# Designing a nanobody against a four-helix bundle

The target is a four-helix bundle protein from Bacteroidota, and the sequence used here may be one domain of a larger protein.

Target sequence: MRKELENRLIEFSIQIFELSKVVEKDYFETYLLNQLMRSSASAALNYGEAQGAESKKDFIHKVSLVLKELRESNVNLKILAKTGSVSDQSLMEKASEESKQLVSIFYRTAQTAKKNQGN

The site is mostly helical. It runs along the target's C-terminal helix from E97 to N116, flanked by the N-terminus on one side and by R71, N74 and K78 on the other. The binder is a nanobody (VHH) of 120 residues, numbered sequentially along the chain rather than by an antibody scheme.

Starting nanobody: QVQLQESGGGLVQAGGSLRLSCAASGSSFKFTLLDWDRQAPGKQRELVATILSKGSTLYADSVKGRFTISRDNAKNTVYLQMNSLKPEDTAVYYCNALYEDEDDEFEDYWGQGTQVTVSS

Modelled complex:
């Protein structure tokens, strides 16, 4: 499961990169895309670090950072969608849906880790 | 209010199969994520399988290729088909569901658990 989730976060970053190629870029869209690339890549990097966590508390903290970055990415994609600047709606929809799924998965991951810590 | 009921547990010989069911009642069957966890005595609870609302699935490495999670919306039920069972699969299996409302608040629903025992 860990390797599969890490790969999914990496592929999400690639989806964002591919999405950026189909956005008509003015100042605002460029700002959104830069932040989106940062947040999606940070999610993958934080999960990579969580694999080497020194404690259950450290793991929970790092997974909470993954979740934060994914929530930020999800909101960014909502804003980007409303700009009307994306020319490929299939890519827009796939990225938005993946971000929602990843938020749900990492929320549950954090909850399970917290249950195991308190037990 | 949603209630989850697991069934299908029992005693089975190693190499055998069981199908667990998780039936939802009390509201419509609309979950963001529904999963099966298991906990053996003296061990931590571990995620076994997950199904998301759009049908995407995830599996623990220890069960990949042996277990299949599936959904029957007509029956408001999620299944865990467990094949090629091993003694180390012995645990209480819990169904749980995650619902996210429009305010981005998550609600957790947990079943009572069903015992699975695999004899060698």
């Amino acid at each position: 499961m860990r390797k599969e989730l890490e790969n999914r976060l990496i592929e999400f970053s690639i989806q964002i990169f591919e999405l950026s190629k189909v956005v008509e870029k003015d100042y605002f869209e460029t700002y959104l895309l830069n932040q989106l690339m940062r947040s999606s890549a940070s999610a993958a990097l934080n999960y990579g670090e969580a694999q080497g966590a020194e404690s259950k508390k450290d793991f929970i903290h790092k997974v909470s950072l993954v979740l934060k970055e994914l929530r930020e990415s999800n909101v960014n994609l909502k804003i980007l969608a409303k700009t009307g600047s994306v020319s490929d709606q299939s890519l827009m929809e796939k990225a938005s849906e993946e971000s929602k799924q990843l938020v749900s998965i990492f929320y549950r991951t954090a909850q399970t880790a917290k249950k195991n810590q308190g037990n | 209010q949603v209630q989850l009921q697991e069934s299908g547990g029992g005693l089975v010989q190693a190499g055998g199969s069981l199908r667990l069911s998780c039936a939802a009642s009390g509201s419509s069957f609309k979950f963001t994520l529904l999963d099966w966890d298991r906990q053996a005595p003296g061990k931590q609870r571990e995620l076994v399988a997950t199904i998301l609302s759009k049908g995407s699935t995830l599996y623990a490495d220890s069960v990949k290729g042996r277990f299949t999670i599936s959904r029957d919306n007509a029956k408001n039920t999620v299944y865990l088909q467990m094949n090629s069972l091993k003694p180390e699969d012995t645990a209480v299996y819990y169904c749980n569901a995650l619902y996210e409302d429009e305010d981005d608040e998550f609600e957790d629903y947990w079943g009572q658990g069903t015992q699975v025992t695999v004899s060698s």

Nothing here is measured by experiment: both the structures and the effects on binding are computational predictions. Each mutant is compared with the parent, meaning the best design up to that point. Substitutions are always in the binder.

## CDR2 and the target's N-terminus

On this prediction, L58→I/D104→N would make binding about the same. Binder L58, in CDR2, packs against target M1, E4 and I105, and isoleucine keeps these contacts while also reaching L5. In CDR3, D104 only grazes target R71, and asparagine is similarly peripheral. Both substitutions are conservative, and neither is kept.

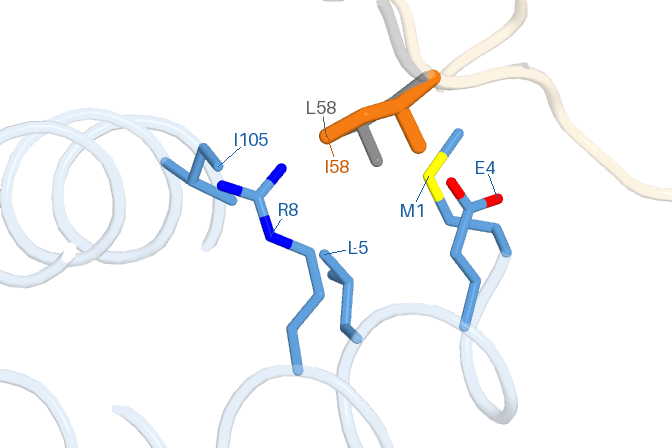
L58→I beside target M1, E4, L5, R8 and I105, with the old side chain in gray, the new one in orange and target residues in blue. In every panel, a dashed line is a polar contact in that particular model; the description keeps to bonds found in a majority of the models.

Carrying L58→G, the modelled complex appears less stable than the parent's. Glycine has no side chain to lay against target E4 and I105, and only a faint contact with M1 remains. Together with the isoleucine mutant, this suggests that position 58 needs hydrophobic bulk but tolerates some change of shape. Leucine stays.

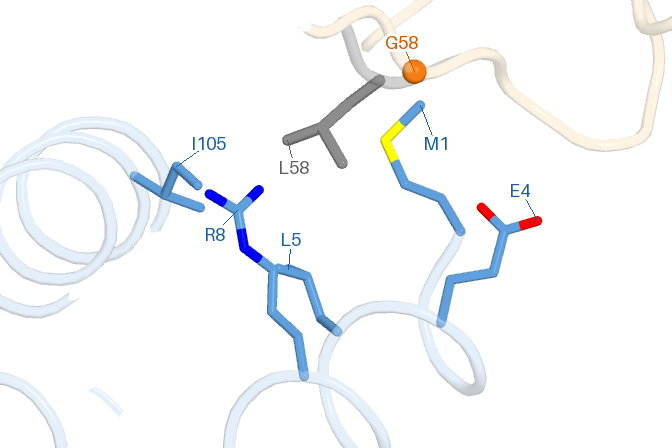
L58→G with target M1, E4, L5, R8 and I105.

In predicted binding, the Y59→L mutant is essentially unchanged. Both tyrosine and leucine merely brush target M1 and E4, so there is probably little to gain or lose at this CDR2 position. The parent is retained.

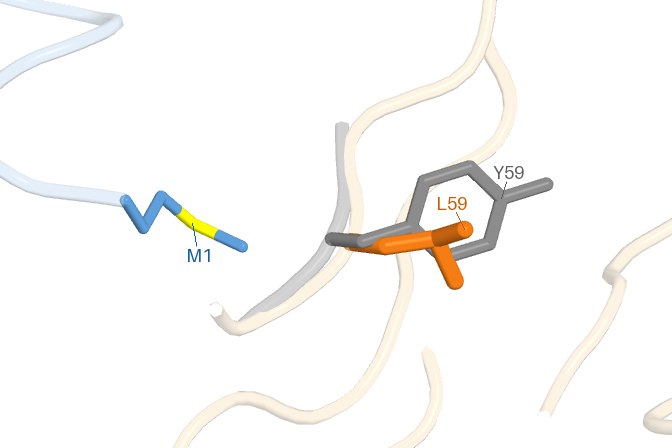
Y59→L next to target M1.

## CDR3 and the middle of the site

N96→K, compared with the parent, produces roughly equivalent predicted binding. At the base of CDR3, N96 has only a marginal contact with target R108. Lysine packs against that arginine but brings a positive charge close to both it and target K115, and binder K54 loses its salt bridge to target E97. The gains and costs may cancel, and the substitution is not kept.

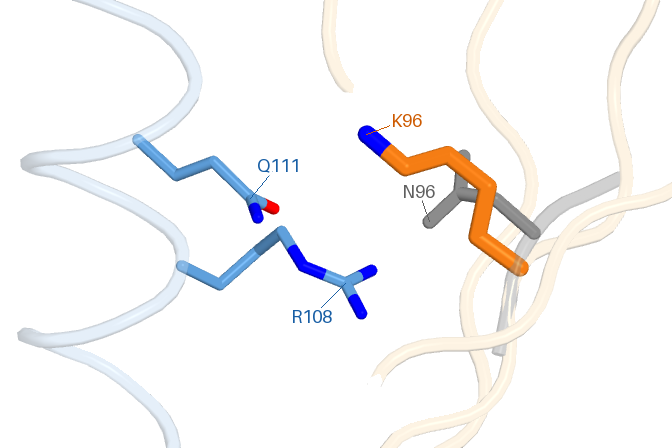
N96→K with target R108 and Q111.

Of the two, the parent and the E100→Y mutant, the better predicted binder is the mutant, by a wide margin. The CDR3 glutamate hardly reaches target S104, whereas tyrosine packs on target K100 and V103 and hydrogen bonds to N74. An aromatic ring is well suited to covering a valine and the hydrocarbon stem of a lysine, which plausibly explains much of the gain.

Elsewhere, binder T32 and S56 gain hydrogen bonds to target S104 and Q101, and binder D37 pairs with target R108, although the K54 salt bridge is lost. This mutant becomes the parent.

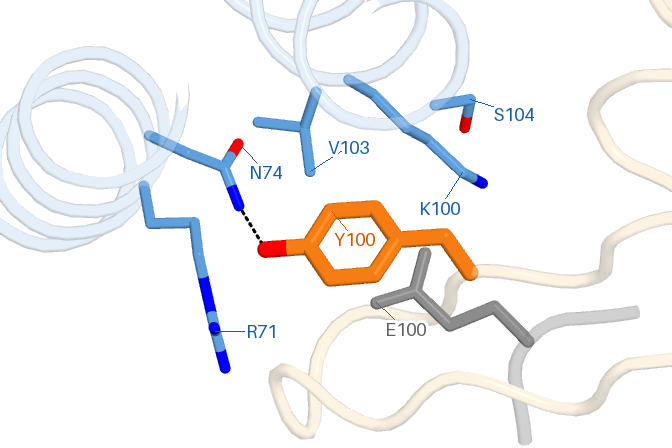
E100→Y among target R71, N74, K100, V103 and S104.

Next to this parent, the D104→W mutant is predicted to bind far worse. Binder D104 now forms a salt bridge with target R71, and tryptophan trades it for packing on R71 and V75. The contacts of binder T32 with target S104 and of binder D37 with target R108 also vanish. The large ring may displace the loop and disturb the wider fit, so new packing is no guarantee of a gain. It is rejected.

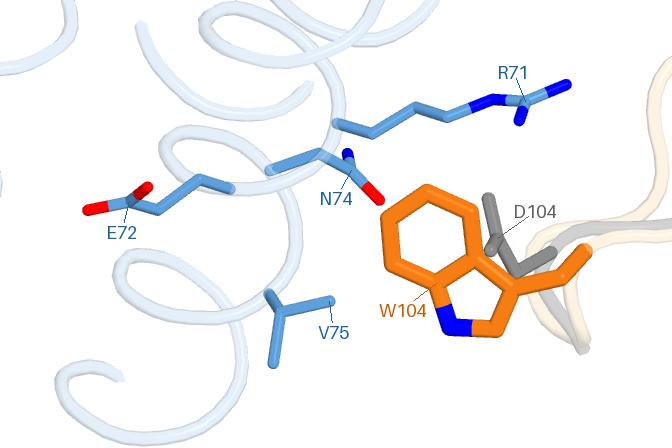
D104→W with target R71, E72, N74 and V75.

## CDR1 and CDR2 against the C-terminal helix

On this prediction, T32→K/T57→R would make binding much weaker. In the parent, T32 of CDR1 packs on target K100 and hydrogen bonds to S104, while T57 of CDR2 only skims target E4. The mutant cannot be placed reliably on the target, so its contacts are unknown. Long, positive side chains may be a poor match for a site already rich in lysine and arginine, but we cannot tell which substitution is responsible. Both are dropped.

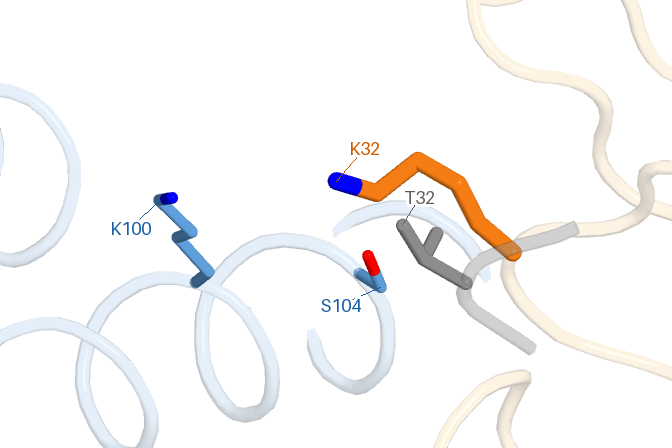
T32→K with target K100 and S104.

Carrying L33→K/L52→H, the predicted complex appears far less stable than the parent's. The two leucines meet over target I105, with L33 of CDR1 also packing on S104 and R108, and L52 of CDR2 on Q101. Again no trustworthy bound arrangement emerges. A reasonable inference is that the pair removes a hydrophobic cover from I105 while placing a positive charge near R108. The leucines stay.

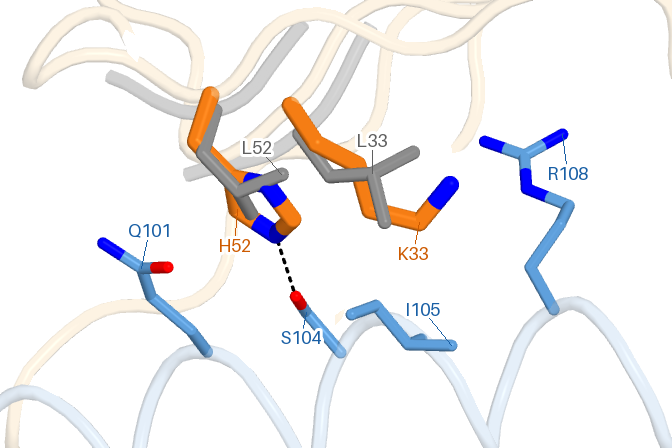
L33→K/L52→H with target Q101, S104, I105 and R108.

## CDR3 around target V103 and Y107

In modelled binding, the F106→L mutant is impaired. Binder F106 spans target R71, V103 and Y107. Leucine keeps V103 and Y107 and picks up S104, but no longer reaches R71, and the hydrogen bonds from binder T32 and S56 are lost. A broad, flat ring seems to fit this surface better than a smaller aliphatic group, and phenylalanine is retained.

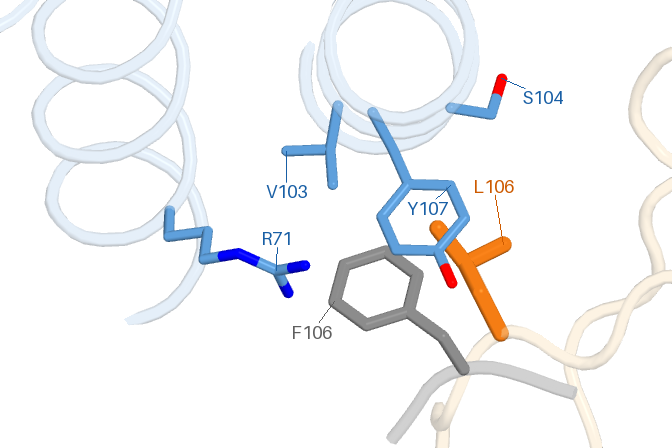
F106→L with target R71, V103, S104 and Y107.

L98→Q/E102→D, compared with the parent, produces much looser predicted binding. Binder L98 packs on target S104, Y107 and R108. Glutamine adds a hydrogen bond to S104 but gives up R108, and binder D108 loses its hydrogen bond to target Y107. At position 102, aspartate keeps the backbone hydrogen bond to target K78 and adds a salt bridge to K100. That looks favorable, so suspicion falls on the polar residue at 98, though it is not tested alone. The pair is discarded.

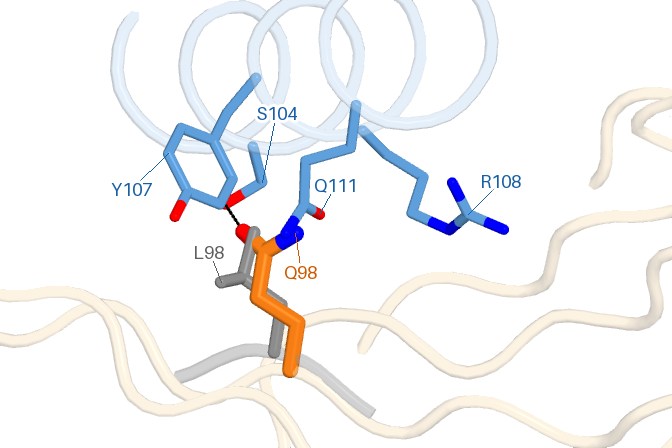
L98→Q with target S104, Y107, R108 and Q111.

Between the parent and the Y100→Q/D104→G mutant, the better predicted binder is by far the parent. Glutamine loses the tyrosine's packing and its hydrogen bond to target N74, leaving only light contact with V103 and S104. Glycine gives up the salt bridge to target R71. The bonds from binder T32, D37 and S56 that arrived with Y100 disappear too, which points toward the missing ring without clearing the glycine.

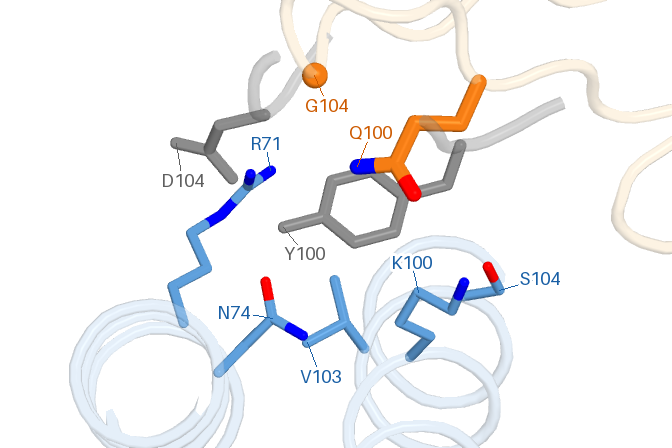
Y100→Q/D104→G with target R71, N74, K100, V103 and S104.

Next to the parent, the D108→S mutant is expected to bind worse. Binder D108 hydrogen bonds to target Y107 and Q111 and packs against Y107, while the shorter serine holds only Q111. Several other polar contacts go as well, including binder D104 with target R71. The reach and charge of aspartate may help anchor this end of CDR3, and it stays.

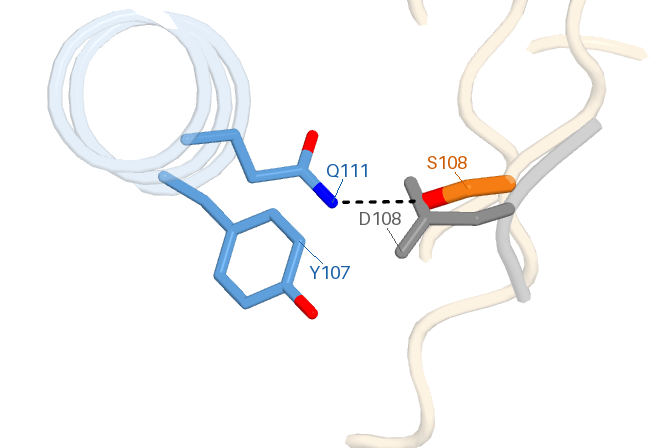
D108→S with target Y107 and Q111.

On this prediction, L98→Y/D101→E would make binding much weaker. Tyrosine keeps target Y107 and R108 but loses S104. Binder D101 has no lasting contact, whereas glutamate reaches target K100 to form a salt bridge. Farther away, binder D37 parts from target R108 and binder L58 from target I105. The larger residue at 98 may shift the nanobody on the helix, although the two substitutions cannot be separated. Neither is kept.

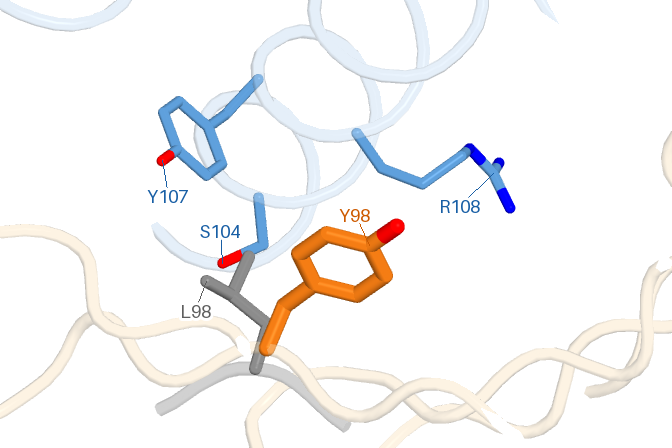
L98→Y with target S104, Y107 and R108.

## The surface around target Q101 and I105

Carrying L33→M/L52→V, the computed complex appears less stable than the parent's. Methionine preserves the packing on target S104, I105 and R108, but the shorter valine touches Q101 without reaching I105. The salt bridge from binder D37 to target R108 is also lost. Both new residues are hydrophobic, so length and shape probably matter here as well. The parent is unchanged.

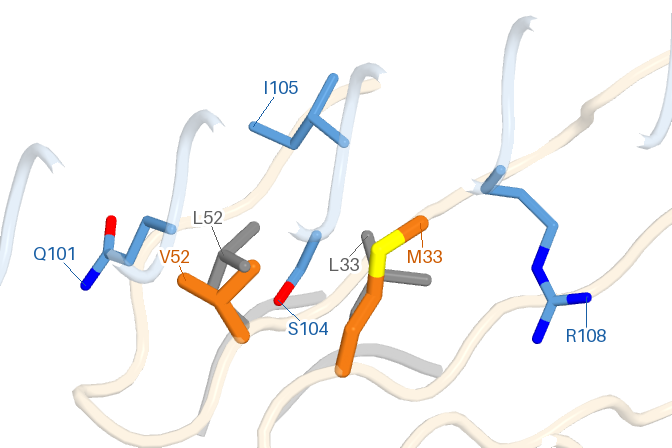
L33→M/L52→V with target Q101, S104, I105 and R108.

In predicted binding, the K54→N/E102→D mutant is improved. Binder K54, in CDR2, only packs against target E97 in this parent. Asparagine turns to target Q101, packing on it and hydrogen bonding through both backbone and side chain, as suits a pair of amides. Binder D102 again adds a salt bridge to target K100 while holding K78. Binder S56 switches from target Q101 to R8, and the D37 salt bridge is lost.

Either substitution could supply the gain, and both enter the new parent. The result also supports the idea that L98→Q was the harmful partner of E102→D earlier.

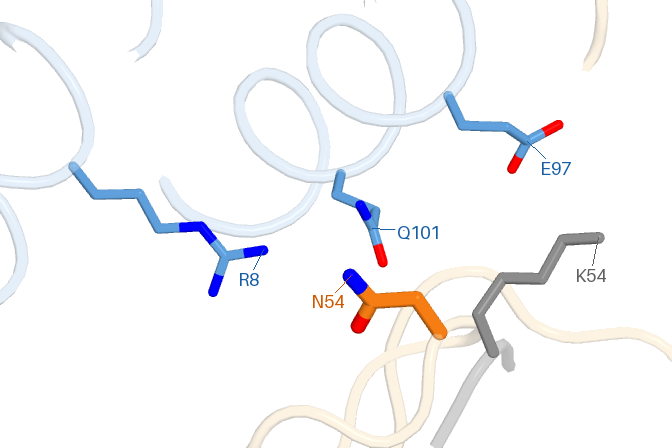
K54→N with target R8, E97 and Q101.

## The loops facing target R71, K100 and Q101

F29→V/D104→G, compared with the new parent, produces tighter predicted binding. Neither phenylalanine nor valine at CDR1 position 29 makes a persistent target contact, so the contacts explain no effect there. Glycine replaces the salt bridge to target R71 with a backbone hydrogen bond. Target R108 regains binder L33 and D37 and forms a hydrogen bond with binder N96.

A flexible glycine may let CDR3 settle more comfortably, though the credit belongs to the pair, and both are carried forward. The salt bridge at 104 is apparently dispensable, which suggests that bulk was the problem with tryptophan and that Y100→Q was the problem in the earlier glycine mutant.

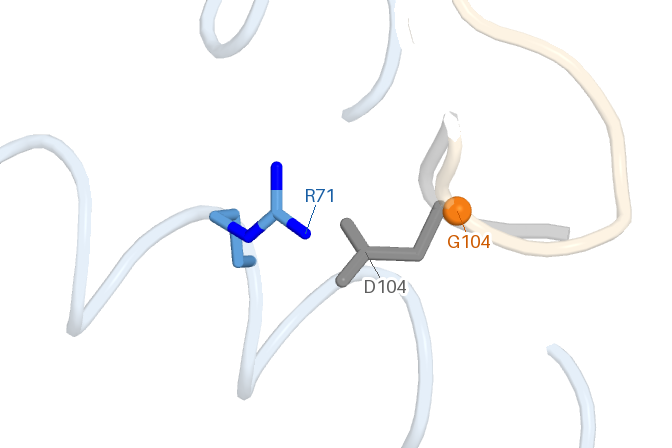
D104→G next to target R71.

Of the two, the parent and the N54→D/Y100→E mutant, the parent is predicted to be much the better binder. Aspartate still engages target Q101 but puts a negative charge near target E98. Glutamate at 100 loses the packing on target K100 and V103, and binder D102 loses its hold on target K78 and K100. Both substitutions may contribute, and the first exchange between glutamate and tyrosine already argues for the ring.

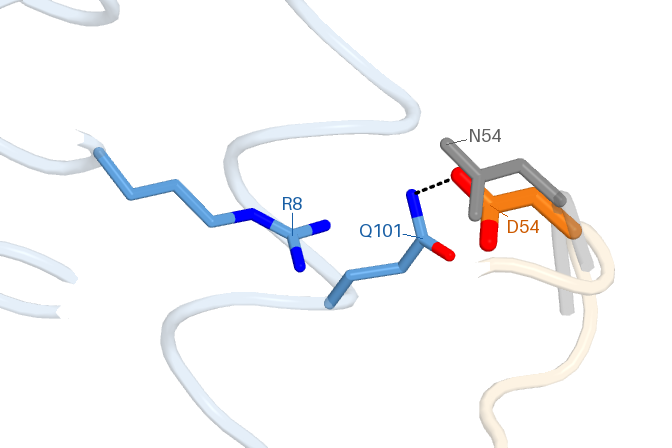
N54→D with target R8 and Q101.

Next to the parent, the Y100→V/F106→Y mutant binds far worse in the prediction. Tyrosine at 106 keeps target V103 and Y107, and adds packing and a hydrogen bond with R71. Valine at 100, however, falls short of target K100 and V103 and only grazes S104. The likely lesson is that position 100 needs reach as well as hydrophobicity, while the merit of Y106 alone remains unknown. Neither is adopted.

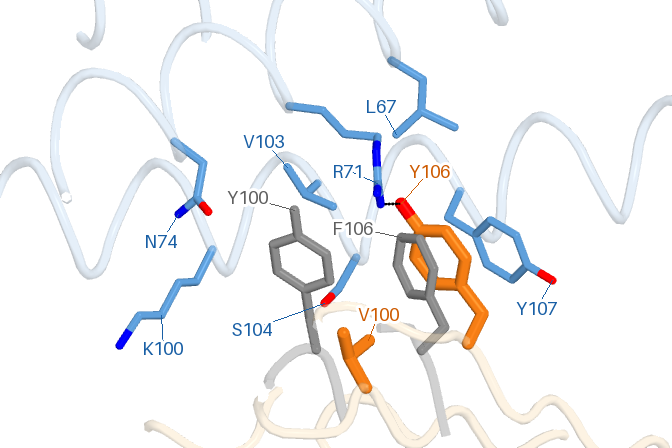
Y100→V/F106→Y with target L67, R71, N74, K100, V103, S104 and Y107.

On this prediction, D102→E/F106→V would make binding weaker. Glutamate makes the same contacts with target K78 and K100 as aspartate does. Valine keeps target Y107 but loses V103, and binder S53 and N54 lose hydrogen bonds to target Q101. Shrinking position 106 is the more likely cause, in line with F106→L, and the parent stands.

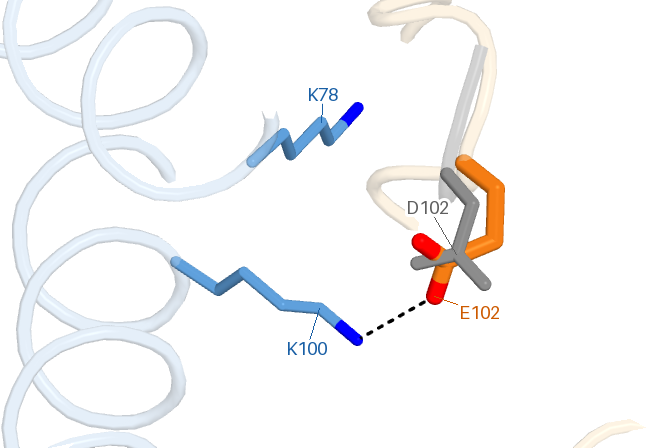
D102→E with target K78 and K100.

## What this target wants from a binder

The best design overall carries F29→V/K54→N/E100→Y/E102→D/D104→G. It is predicted to bind far better than the starting nanobody, and its interface is modelled with confidence.

Final nanobody: QVQLQESGGGLVQAGGSLRLSCAASGSSVKFTLLDWDRQAPGKQRELVATILSNGSTLYADSVKGRFTISRDNAKNTVYLQMNSLKPEDTAVYYCNALYYDDDGEFEDYWGQGTQVTVSS

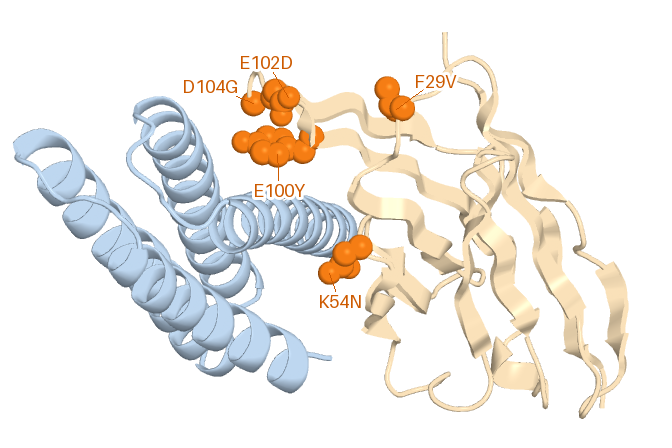
The whole final complex, with the target in pale blue, the binder in pale orange and the side chains that differ from the start as orange spheres.

The predictions favor well-fitted hydrophobic cover along the target's C-terminal helix. The clearest case is binder Y100, lying on target K100 and V103. Beside it, binder F106 puts a ring on target V103 and Y107, and binder L98 packs on target S104 and Y107. Binder L33, L52 and L58 surround target I105, with isoleucine an apparent alternative at 58.

Around this packing, they favor acidic and neutral polar partners. Binder D35 and D37 pair with target R108, and binder D102 with target K100. Binder T32, N54 and D108 hydrogen bond to target S104, Q101 and Q111, respectively. Glycine at binder position 104 lets the backbone meet target R71, although its support, like that of N54 and D102, comes from paired substitutions.

The predictions argue against smaller side chains at binder positions 58, 100, 106 and 108, and against a bulky one at 104. Less directly, they disfavor positive charge at 32 and 33 and replacing the leucines at 52 and 98. Several mutants gain a hydrogen bond or salt bridge and still fare worse, so such bonds appear most useful when the central packing is left intact.